The target is a transcriptional repressor from a Patescibacteria bacterium, possibly just one domain of it.

Target sequence: MHDEPLDAAYYQDLLREHELSVTPFRVKLLKLLAKLSVPLSVQNIAAKFDEAVDKVTLYRNLEAFEHAGLVCRMYFNGQEALYEQRFTDHHHHHLICTNCGRIEDVAGCSIETPRTGSGFKINHHHLEFYGLCHECQLKKQGII

Starting nanobody, numbered sequentially along the chain: EVQLVESGGGLVQAGGSLRLSCVASGIIVSRHQLAWYRQPPGNERDWVATIRGDLTVYADSVKGRFTVSRDNAKNTLYLQMNSLEPEDTATYYCWDYDSKIWGQGTLVTVSS

Backbone model:
């Protein structure tokens, strides 16, 4: 009996968990997005594929992933929409509870970078916030 | 159906190292937020380390000495403990934040 690679099964399960149909293109797109170190435009994502990709199909899938919470749409430097994956926890804002260690994502993915004045091109960011999650706050207040 | 089974505990001398394992079933560890906690004798459980995806965070008391990691092929979470001190003596537990399931624990005793 031949085992499937765990990477493929991971992406298939990820699609199912987010109530998205499993297609070879979606799996390939998620694998590509997981490997990117910076947010990219639709055109630059399309350029990462070995074969020509229908940009309308790519837009539709990125939109479906955004609505499902698998990607973030963002704008750096006042430019076109860029896409970054949300399922490997790279390059996202995180809220970290210092009491219980719970990690939560910051709501909203609309990130605008500071203006630089030097023409510096910003490619990525990360930012972590530390505090108490709601449950730990309630425990400290004696409510639970 | 969700189970977390810890192993690798034992007696170790101060300054030594130990690696704990937490084998999971009923979940896929790479898709869950998981943690190590510890319960020193006569005390409450304290958070030790959390892993979600590639993100790891540590309690101040273990930073630089402990490393949490996972092996997706074995569906297993690890805790590498170095430079162990007597105050690290505790029963160590896996915790899954998503399913809210604890493991049964593995005892670590650090002797001076």
């Amino acid at each position: 009996m031949h085992d499937e690679p765990l990477d493929a099964a991971y992406y298939q399960d990820l699609l199912r968990e987010h109530e998205l149909s499993v297609t070879p293109f979606r799996v390939k797109l998620l694998k590509l997005l997981a490997k990117l170190s910076v947010p990219l435009s639709v055109q630059n994502i399309a350029a990462k594929f070995d074969e020509a990709v229908d940009k309308v199909t790519l837009y539709r899938n990125l939109e479906a992933f955004e609505h499902a919470g698998l990607v973030c749409r963002m704008y750096f430097n006042g430019q076109e929409a860029l896409y970054e994956q949300r399922f490997t926890d790279h390059h996202h804002h995180h809220l970290i509870c210092t009491n219980c260690g719970r990690i939560e994502d910051v709501a909203g993915c609309s990130i605008e970078t500071p203006r630089t004045g030097s023409g510096f091109k910003i490619n990525h960011h990360h930012l972590e916030f530390y505090g108490l999650c709601h449950e730990c706050q309630l425990k400290k207040q004696g409510i639970i | 159906e969700v189970q977390l089974v810890e192993s690798g505990g034992g007696l170790v001398q101060a300054g030594g190292s130990l690696r704990l394992s937490c084998v999971a079933s009923g979940i896929i560890v790479s898709r869950h937020q998981l943690a190590w906690y510890r319960q020193p004798p006569g005390n409450e459980r304290d958070w030790v380390a959390t892993i979600r995806g590639d993100l790891t965070v540590y309690a101040d008391s273990v930073k630089g000495r402990f490393t949490v990691s996972r092996d997706n092929a074995k569906n297993t979470l690890y805790l590498q403990m170095n430079s162990l001190e007597p105050e690290d003596t505790a029963t160590y537990y896996c915790w899954d934040y998503d399913s809210k399931i604890w493991g049964q624990g593995t005892l670590v005793t650090v002797s001076s």

All the structures and outcomes below are computed predictions, and none has been checked in the lab.

## Round 1: Neighbors in CDR1

What does S30→F/R31→N do to the starting nanobody? Predicted affinity increases, and this becomes the running best. Neither original residue holds a steady contact, and N31 makes none either. F30, however, settles against the target's L36, L40 and K48, where leucines and a lysine's carbon chain are natural partners for an aromatic ring.

The pose also shifts, bringing the binder's D54 against target L40 and into hydrogen bonds with the backbone of P39 and S41. F30 is the likelier contributor, though the substitutions are not tested separately.

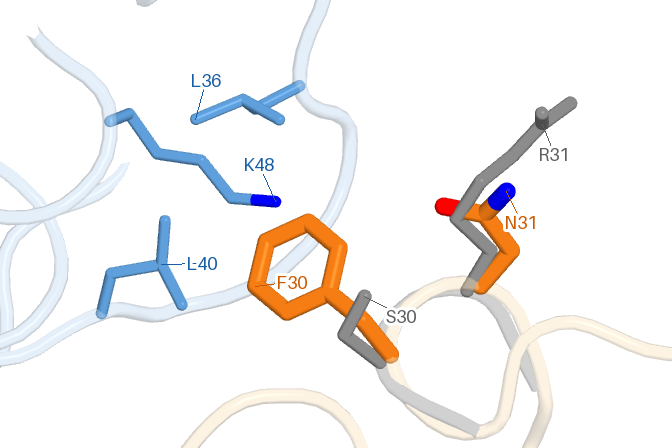
S30→F/R31→N near target L36, L40 and K48, with the old binder laid onto the new pose, old side chains in gray, new ones in orange and target residues in blue. In every panel, a dashed line is a polar contact in that particular model; some don't hold up in repeat predictions, and the text doesn't count them.

## Round 2: A substitution in each CDR

How does F30→L/T50→V/Y97→K compare? It ranks far lower than the running best, and the calculation finds no convincing way to dock it. In the parent, T50 hydrogen-bonds to the backbone of target G101, while Y97 bonds to that of C100 and lies against G101 and R102. Valine lacks threonine's hydroxyl, lysine would bring a positive charge near R102, and leucine is smaller than the ring it replaces. Any of these could matter.

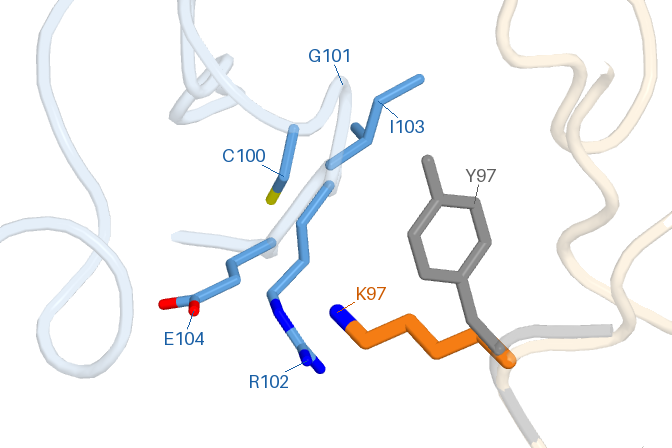
Y97→K laid onto the earlier pose, beside target residues C100 through E104.

## Round 3: Positions 31, 52 and 56

What happens with N31→L/R52→W/T56→I? Predicted binding is stronger, and all three substitutions are carried forward. L31 reaches target L36, which asparagine did not. R52 had a salt bridge to target D105 and a hydrogen bond to the backbone of S37; W52 gives up both and rests on V38, P39, I103 and D105. I56 loses threonine's backbone hydrogen bond to target N77 and only grazes F76.

Elsewhere, binder Y37 packs against target C100, and binder D98 forms a salt bridge with R102. Taken together, the changes suggest that added nonpolar contact can outweigh lost polar bonds here.

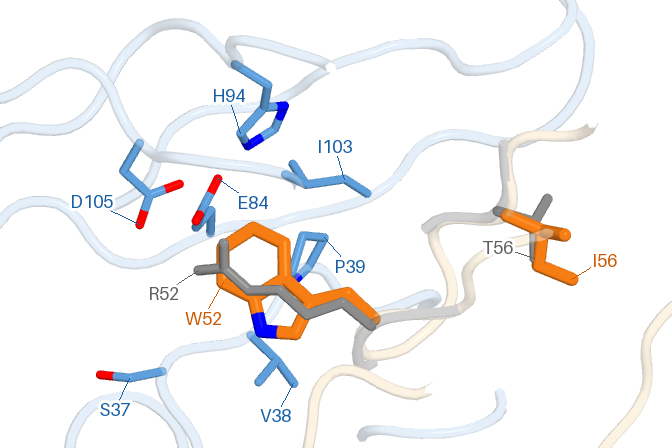
R52→W/T56→I with target S37, V38, P39, I103 and D105 among the residues drawn.

## Round 4: Revisiting positions 30 and 52

What if two starting residues return, in F30→S/W52→R/L55→I? Predicted affinity decreases sharply. S30 hydrogen-bonds to target K48 but loses the ring's packing on L36, L40 and N44. R52 forms salt bridges with target E84 and D105, yet no longer touches P39. In CDR2, L55 had reached target P39, F76, L82, H94 and I103, whereas I55 keeps only P39 and F76. The binder's D98 also loses its salt bridge. The new polar bonds apparently cannot make up for what is lost.

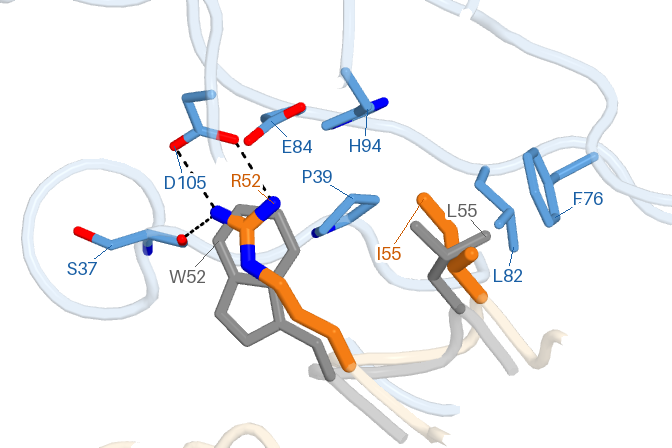
W52→R/L55→I near target P39, F76, L82, E84, H94 and D105.

## Round 5: Positions 56 and 97

How does the binder fare with I56→V/Y97→D? The calculation strongly disfavors it and yields no reliable complex. I56 only brushes target F76, so trimming it seems the smaller change. Aspartate at 97 might look like a partner for target R102, but it is probably too short to replace tyrosine's packing or its hydrogen bond to the C100 backbone.

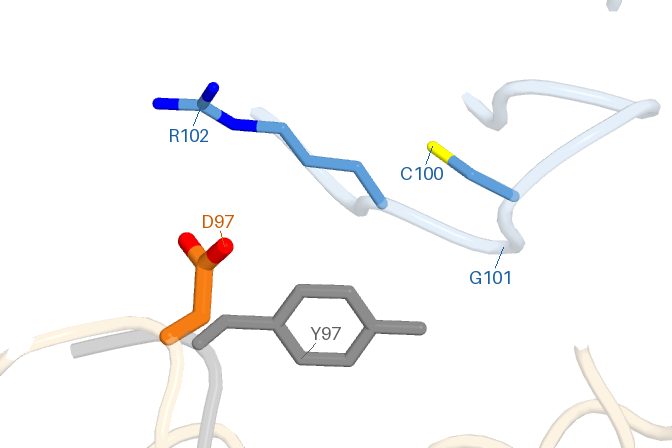
Y97→D beside target C100, G101 and R102.

## Round 6: Polar side chains in CDR2

What comes of W52→K/L55→S? Predicted binding is much weaker, with no trustworthy pose. W52 and L55 together cover a largely nonpolar surface that includes target V38, P39, F76, L82 and I103. Lysine could in principle pair with target D105, but a flexible charged chain and a small hydroxyl are unlikely to cover that surface as well.

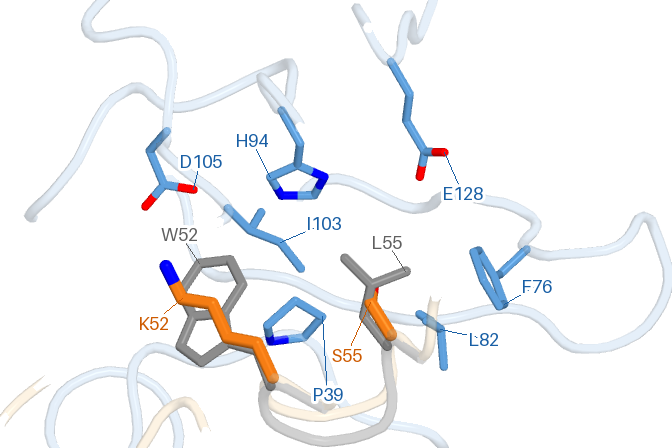
W52→K/L55→S laid onto the earlier pose, near target P39, F76, L82, I103 and D105.

## Round 7: A pair of phenylalanines

What is the effect of W52→F/D54→F? The variant ranks far below the running best and cannot be placed with confidence. Position 52 stays aromatic, so the more drastic change is at 54. There, aspartate hydrogen-bonds to target S41 and N44, in addition to its backbone bond with P39. A phenyl ring cannot make side-chain hydrogen bonds and may crowd the site.

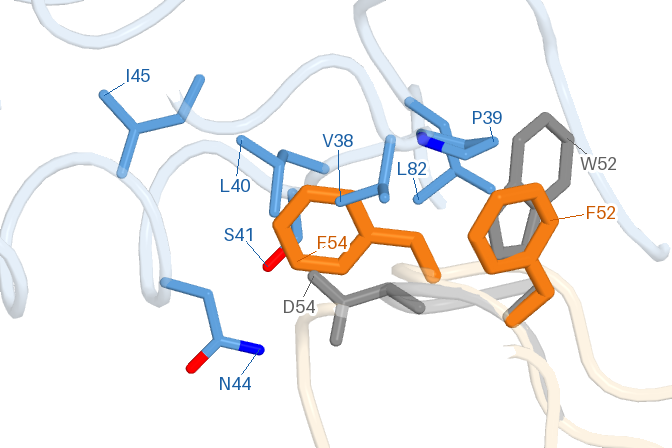
W52→F/D54→F laid onto the earlier pose, with target V38, P39, L40, S41 and N44.

## Round 8: Positions 30, 54 and 56

Where does F30→N/D54→L/I56→K land? Predicted affinity falls steeply, and no dependable binding mode emerges. Asparagine puts a polar group where F30 meets target L36 and L40. Leucine is close to aspartate in shape but cannot hydrogen-bond through its side chain to target S41 or N44. Both look like mismatches, and the added charge at 56 cannot be judged apart from them.

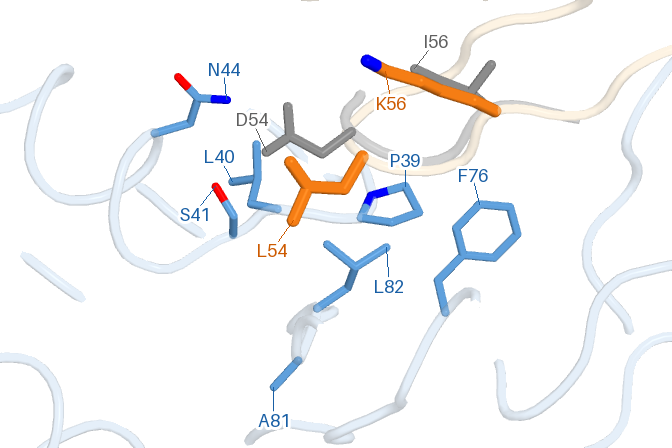
D54→L/I56→K laid onto the earlier pose, near target P39, S41, N44 and F76.

## Round 9: The CDR2 backbone

How does the loop respond to G53→A/D54→P? The pair is heavily disfavored by the calculation, which settles on no clear pose. G53 makes only glancing contact with target V38 and P39, but glycine permits backbone angles that alanine resists. Proline restricts the loop further and has neither a backbone NH nor aspartate's carboxylate. The hydrogen bonds to the target's P39–S41 loop and N44 are plausibly disrupted.

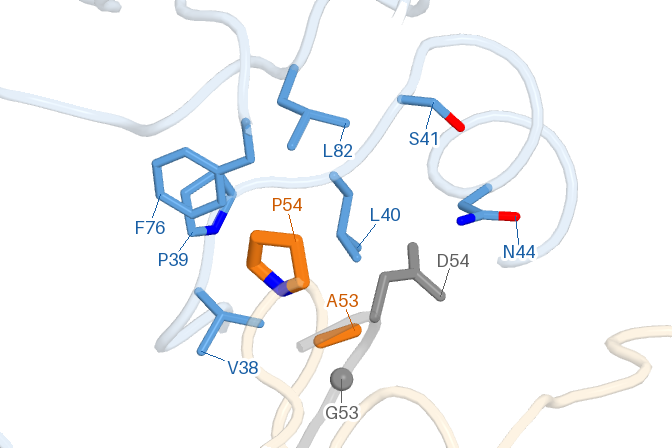
G53→A/D54→P beside target V38, P39, L40, S41 and N44.

## Round 10: Serine at position 97

What does Y97→S do on its own? Predicted binding is weaker. Tyrosine lies across target C100, G101 and R102 and hydrogen-bonds to the C100 backbone, while serine holds no steady contact. Other binder contacts disappear too: F30 with target L36, Y37's packing on C100, and D98 with R102. A hydroxyl alone seems insufficient without the ring that carries it to the target, which also fits the rounds with lysine and aspartate here.

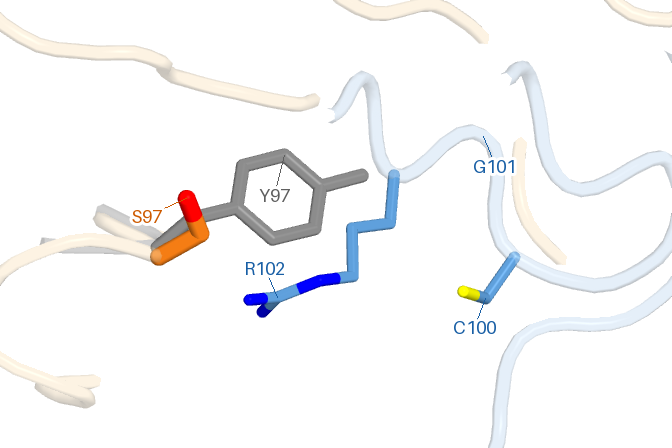
Y97→S next to target C100, G101 and R102.

## Round 11: Arginine at position 50

And T50→R by itself? Predicted affinity drops a long way, and the model offers no credible complex. T50 hydrogen-bonds to the backbone of target G101 and sits against I103. Arginine can donate hydrogen bonds too, but it is much longer and positively charged. The spot probably calls for a compact polar side chain.

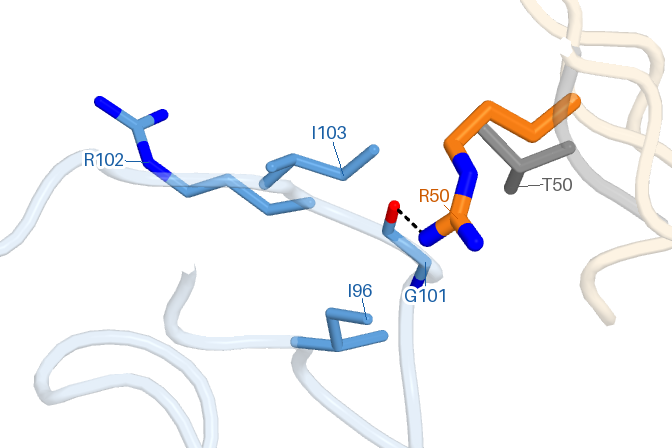
T50→R near target I96, G101, R102 and I103.

## Round 12: Positions 31, 55 and 98

What follows from L31→P/L55→S/D98→P? This combination ranks much lower, and its placement on the target is unresolved. It removes the leucine touching target L36, the leucine lying on P39, F76 and L82, and the aspartate paired with R102. Prolines could also distort CDR1 and CDR3, so no single cause stands out.

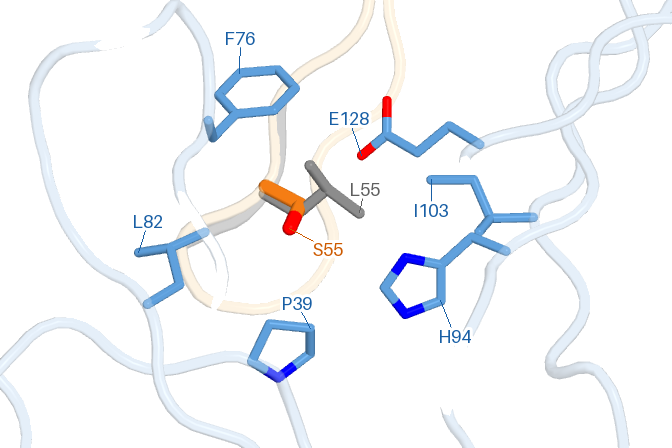
L55→S laid onto the earlier pose, near target P39, F76, L82, H94 and I103.

## Round 13: Positions 30, 31 and 55

How is F30→W/L31→I/L55→D received? The calculation disfavors it by a wide margin and leaves the pose uncertain. Positions 30 and 31 remain hydrophobic, although their shapes change. Aspartate at 55 is the most obvious suspect, since burying a charge against target P39, F76 and L82 would cost it its surrounding water.

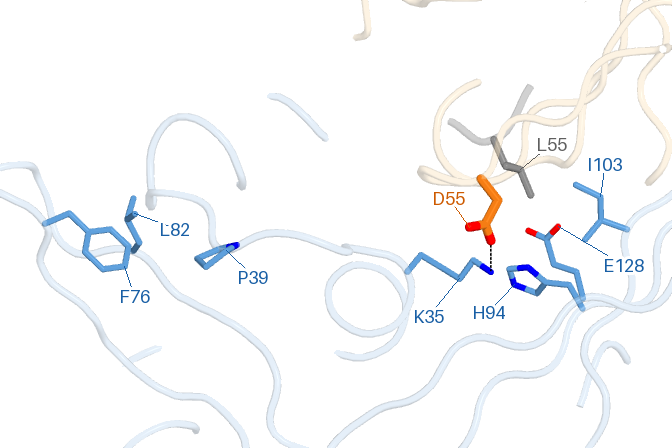
L55→D with target P39, F76, L82, H94 and I103 among the residues drawn.

## Round 14: Exchanging hydrophobic residues

What about F30→M/W52→L/L55→I? Predicted affinity is about unchanged, and the running best stays. M30 keeps contact with target L40 and K48, L52 with V38, P39 and I103, and I55 with P39 and F76. Each touches less than its predecessor, and binder D98 loses its salt bridge.

Round 4 shared both L55→I and that lost salt bridge, but had serine at 30 and arginine at 52, and ranked far lower. The comparison suggests that hydrophobic character at one or both of those positions matters more than aromatic rings.

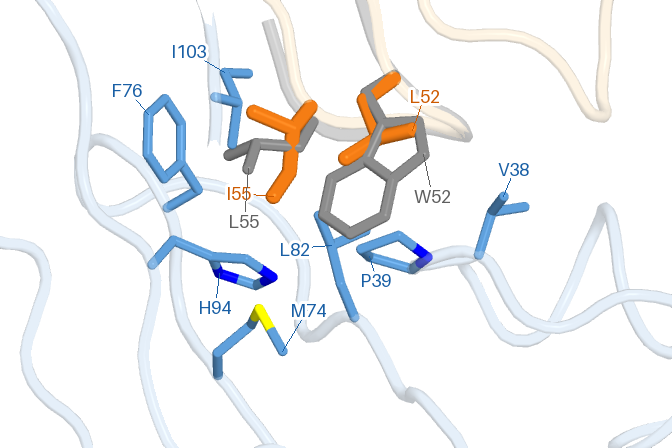
W52→L/L55→I near target V38, P39, F76, L82, H94 and I103.

## Round 15: Serine at position 29

What does V29→S change? The calculation favors it, making it the new running best. Neither valine nor serine at this CDR1 position steadily touches the target, so direct contacts do not explain the result. Nearby, binder L31 now reaches target V38 as well as L36, which may reflect a small adjustment of the loop.

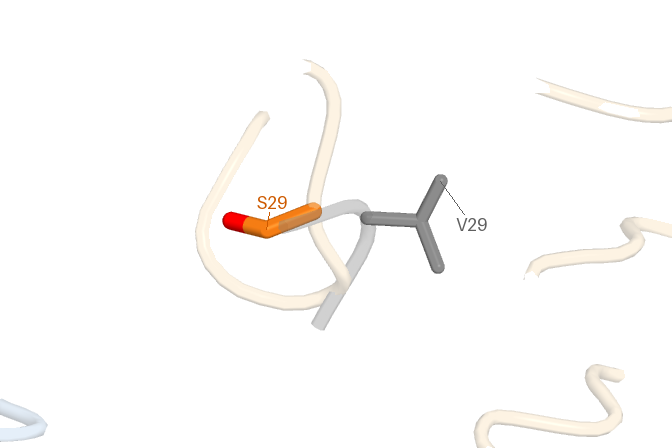
V29→S, with no target residue close enough to be drawn.

## Round 16: Positions 33 and 55

How does Q33→I/L55→A measure up? Predicted binding weakens greatly, and no pose is well supported. Q33, in CDR1, both rests on target I103 and hydrogen-bonds to its backbone; isoleucine could offer only the packing. Alanine at 55 stays nonpolar but is probably too short to span target P39, F76 and L82. Either loss could be responsible.

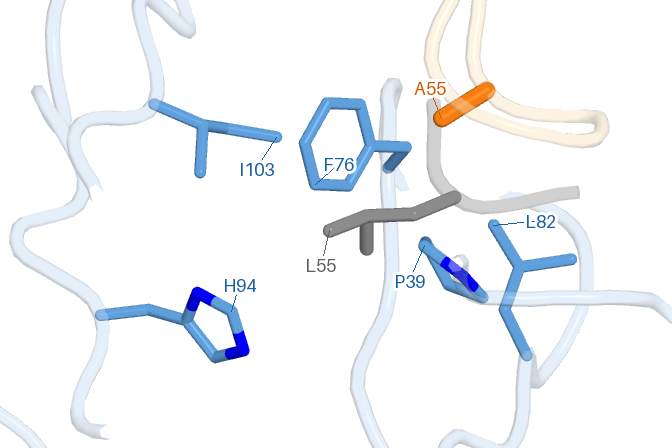
L55→A near target P39, F76, L82, H94 and I103.

## Round 17: Branched side chains in CDR2

What results from T50→I/L55→V? It ranks well below the running best, again without a reliable docked structure. Isoleucine is branched like threonine but lacks the hydroxyl for bonding to the backbone of target G101, as valine did in round 2. Meanwhile, V55 shortens the side chain facing target P39, F76 and L82.

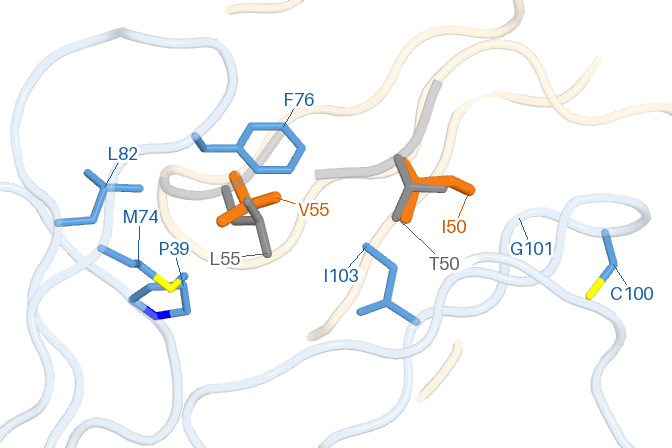
T50→I/L55→V with target P39, F76, L82, G101 and I103.

## Round 18: Positions 31 and 55

What does L31→I/L55→V do? Predicted affinity decreases. I31 keeps leucine's contacts with target L36 and V38, while V55 holds on to P39 and F76 but loses L82. Binder T50 and W52 gain packing on target G101 and H94, respectively, without making up the difference. Valine's smaller size is a plausible cause, since I55 also missed L82 in round 14 without an overall penalty. The milder drop than in round 17 hints that T50→I added to the loss there.

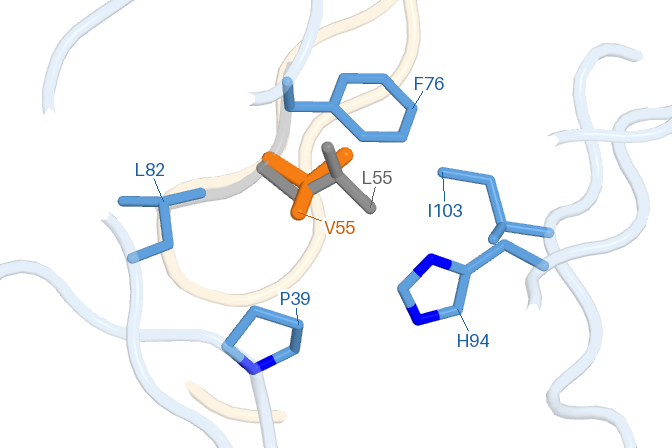
L55→V beside target P39, F76, L82, H94 and I103.

## What the predictions favor

The best design overall comes from round 15 and carries V29→S/S30→F/R31→L/R52→W/T56→I relative to the start. It ranks far higher than the starting nanobody, although confidence in its predicted interface is only moderate.

Final sequence: EVQLVESGGGLVQAGGSLRLSCVASGIISFLHQLAWYRQPPGNERDWVATIWGDLIVYADSVKGRFTVSRDNAKNTLYLQMNSLEPEDTATYYCWDYDSKIWGQGTLVTVSS

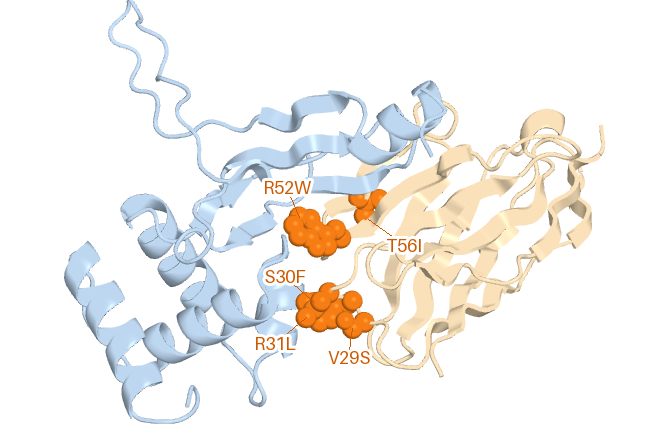
The final complex, with the target in pale blue, the binder in pale orange and side chains that differ from the start as orange spheres.

Against this target, the predictions favor sizable hydrophobic side chains at binder positions 30, 31, 52 and 55. F30 and L31 cover target L36, V38, L40 and K48; W52 covers V38, P39 and I103; and L55 lies on P39, F76 and L82. Methionine at 30, leucine at 52 and isoleucine at 55 are tolerated together. Serine is preferred to valine at 29, for reasons that remain unclear.

Around that packing, the calculation favors keeping the polar anchors. Binder Q33, T50 and Y97 hydrogen-bond to the backbone of target I103, G101 and C100, respectively, supported by the framework's Y37 and W47. Binder D54 bonds to target P39, S41 and N44. Only T50 and Y97 among these are tested by single substitutions, which point to a compact polar residue at 50 and a long aromatic one at 97.

The changes to avoid, by these predictions, are small or charged residues at 55, arginine at 50, loss of the ring at 97, and nonpolar replacements for D54 or T50. Trading hydrophobic coverage at 30 and 52 for hydrogen bonds and salt bridges is also disfavored.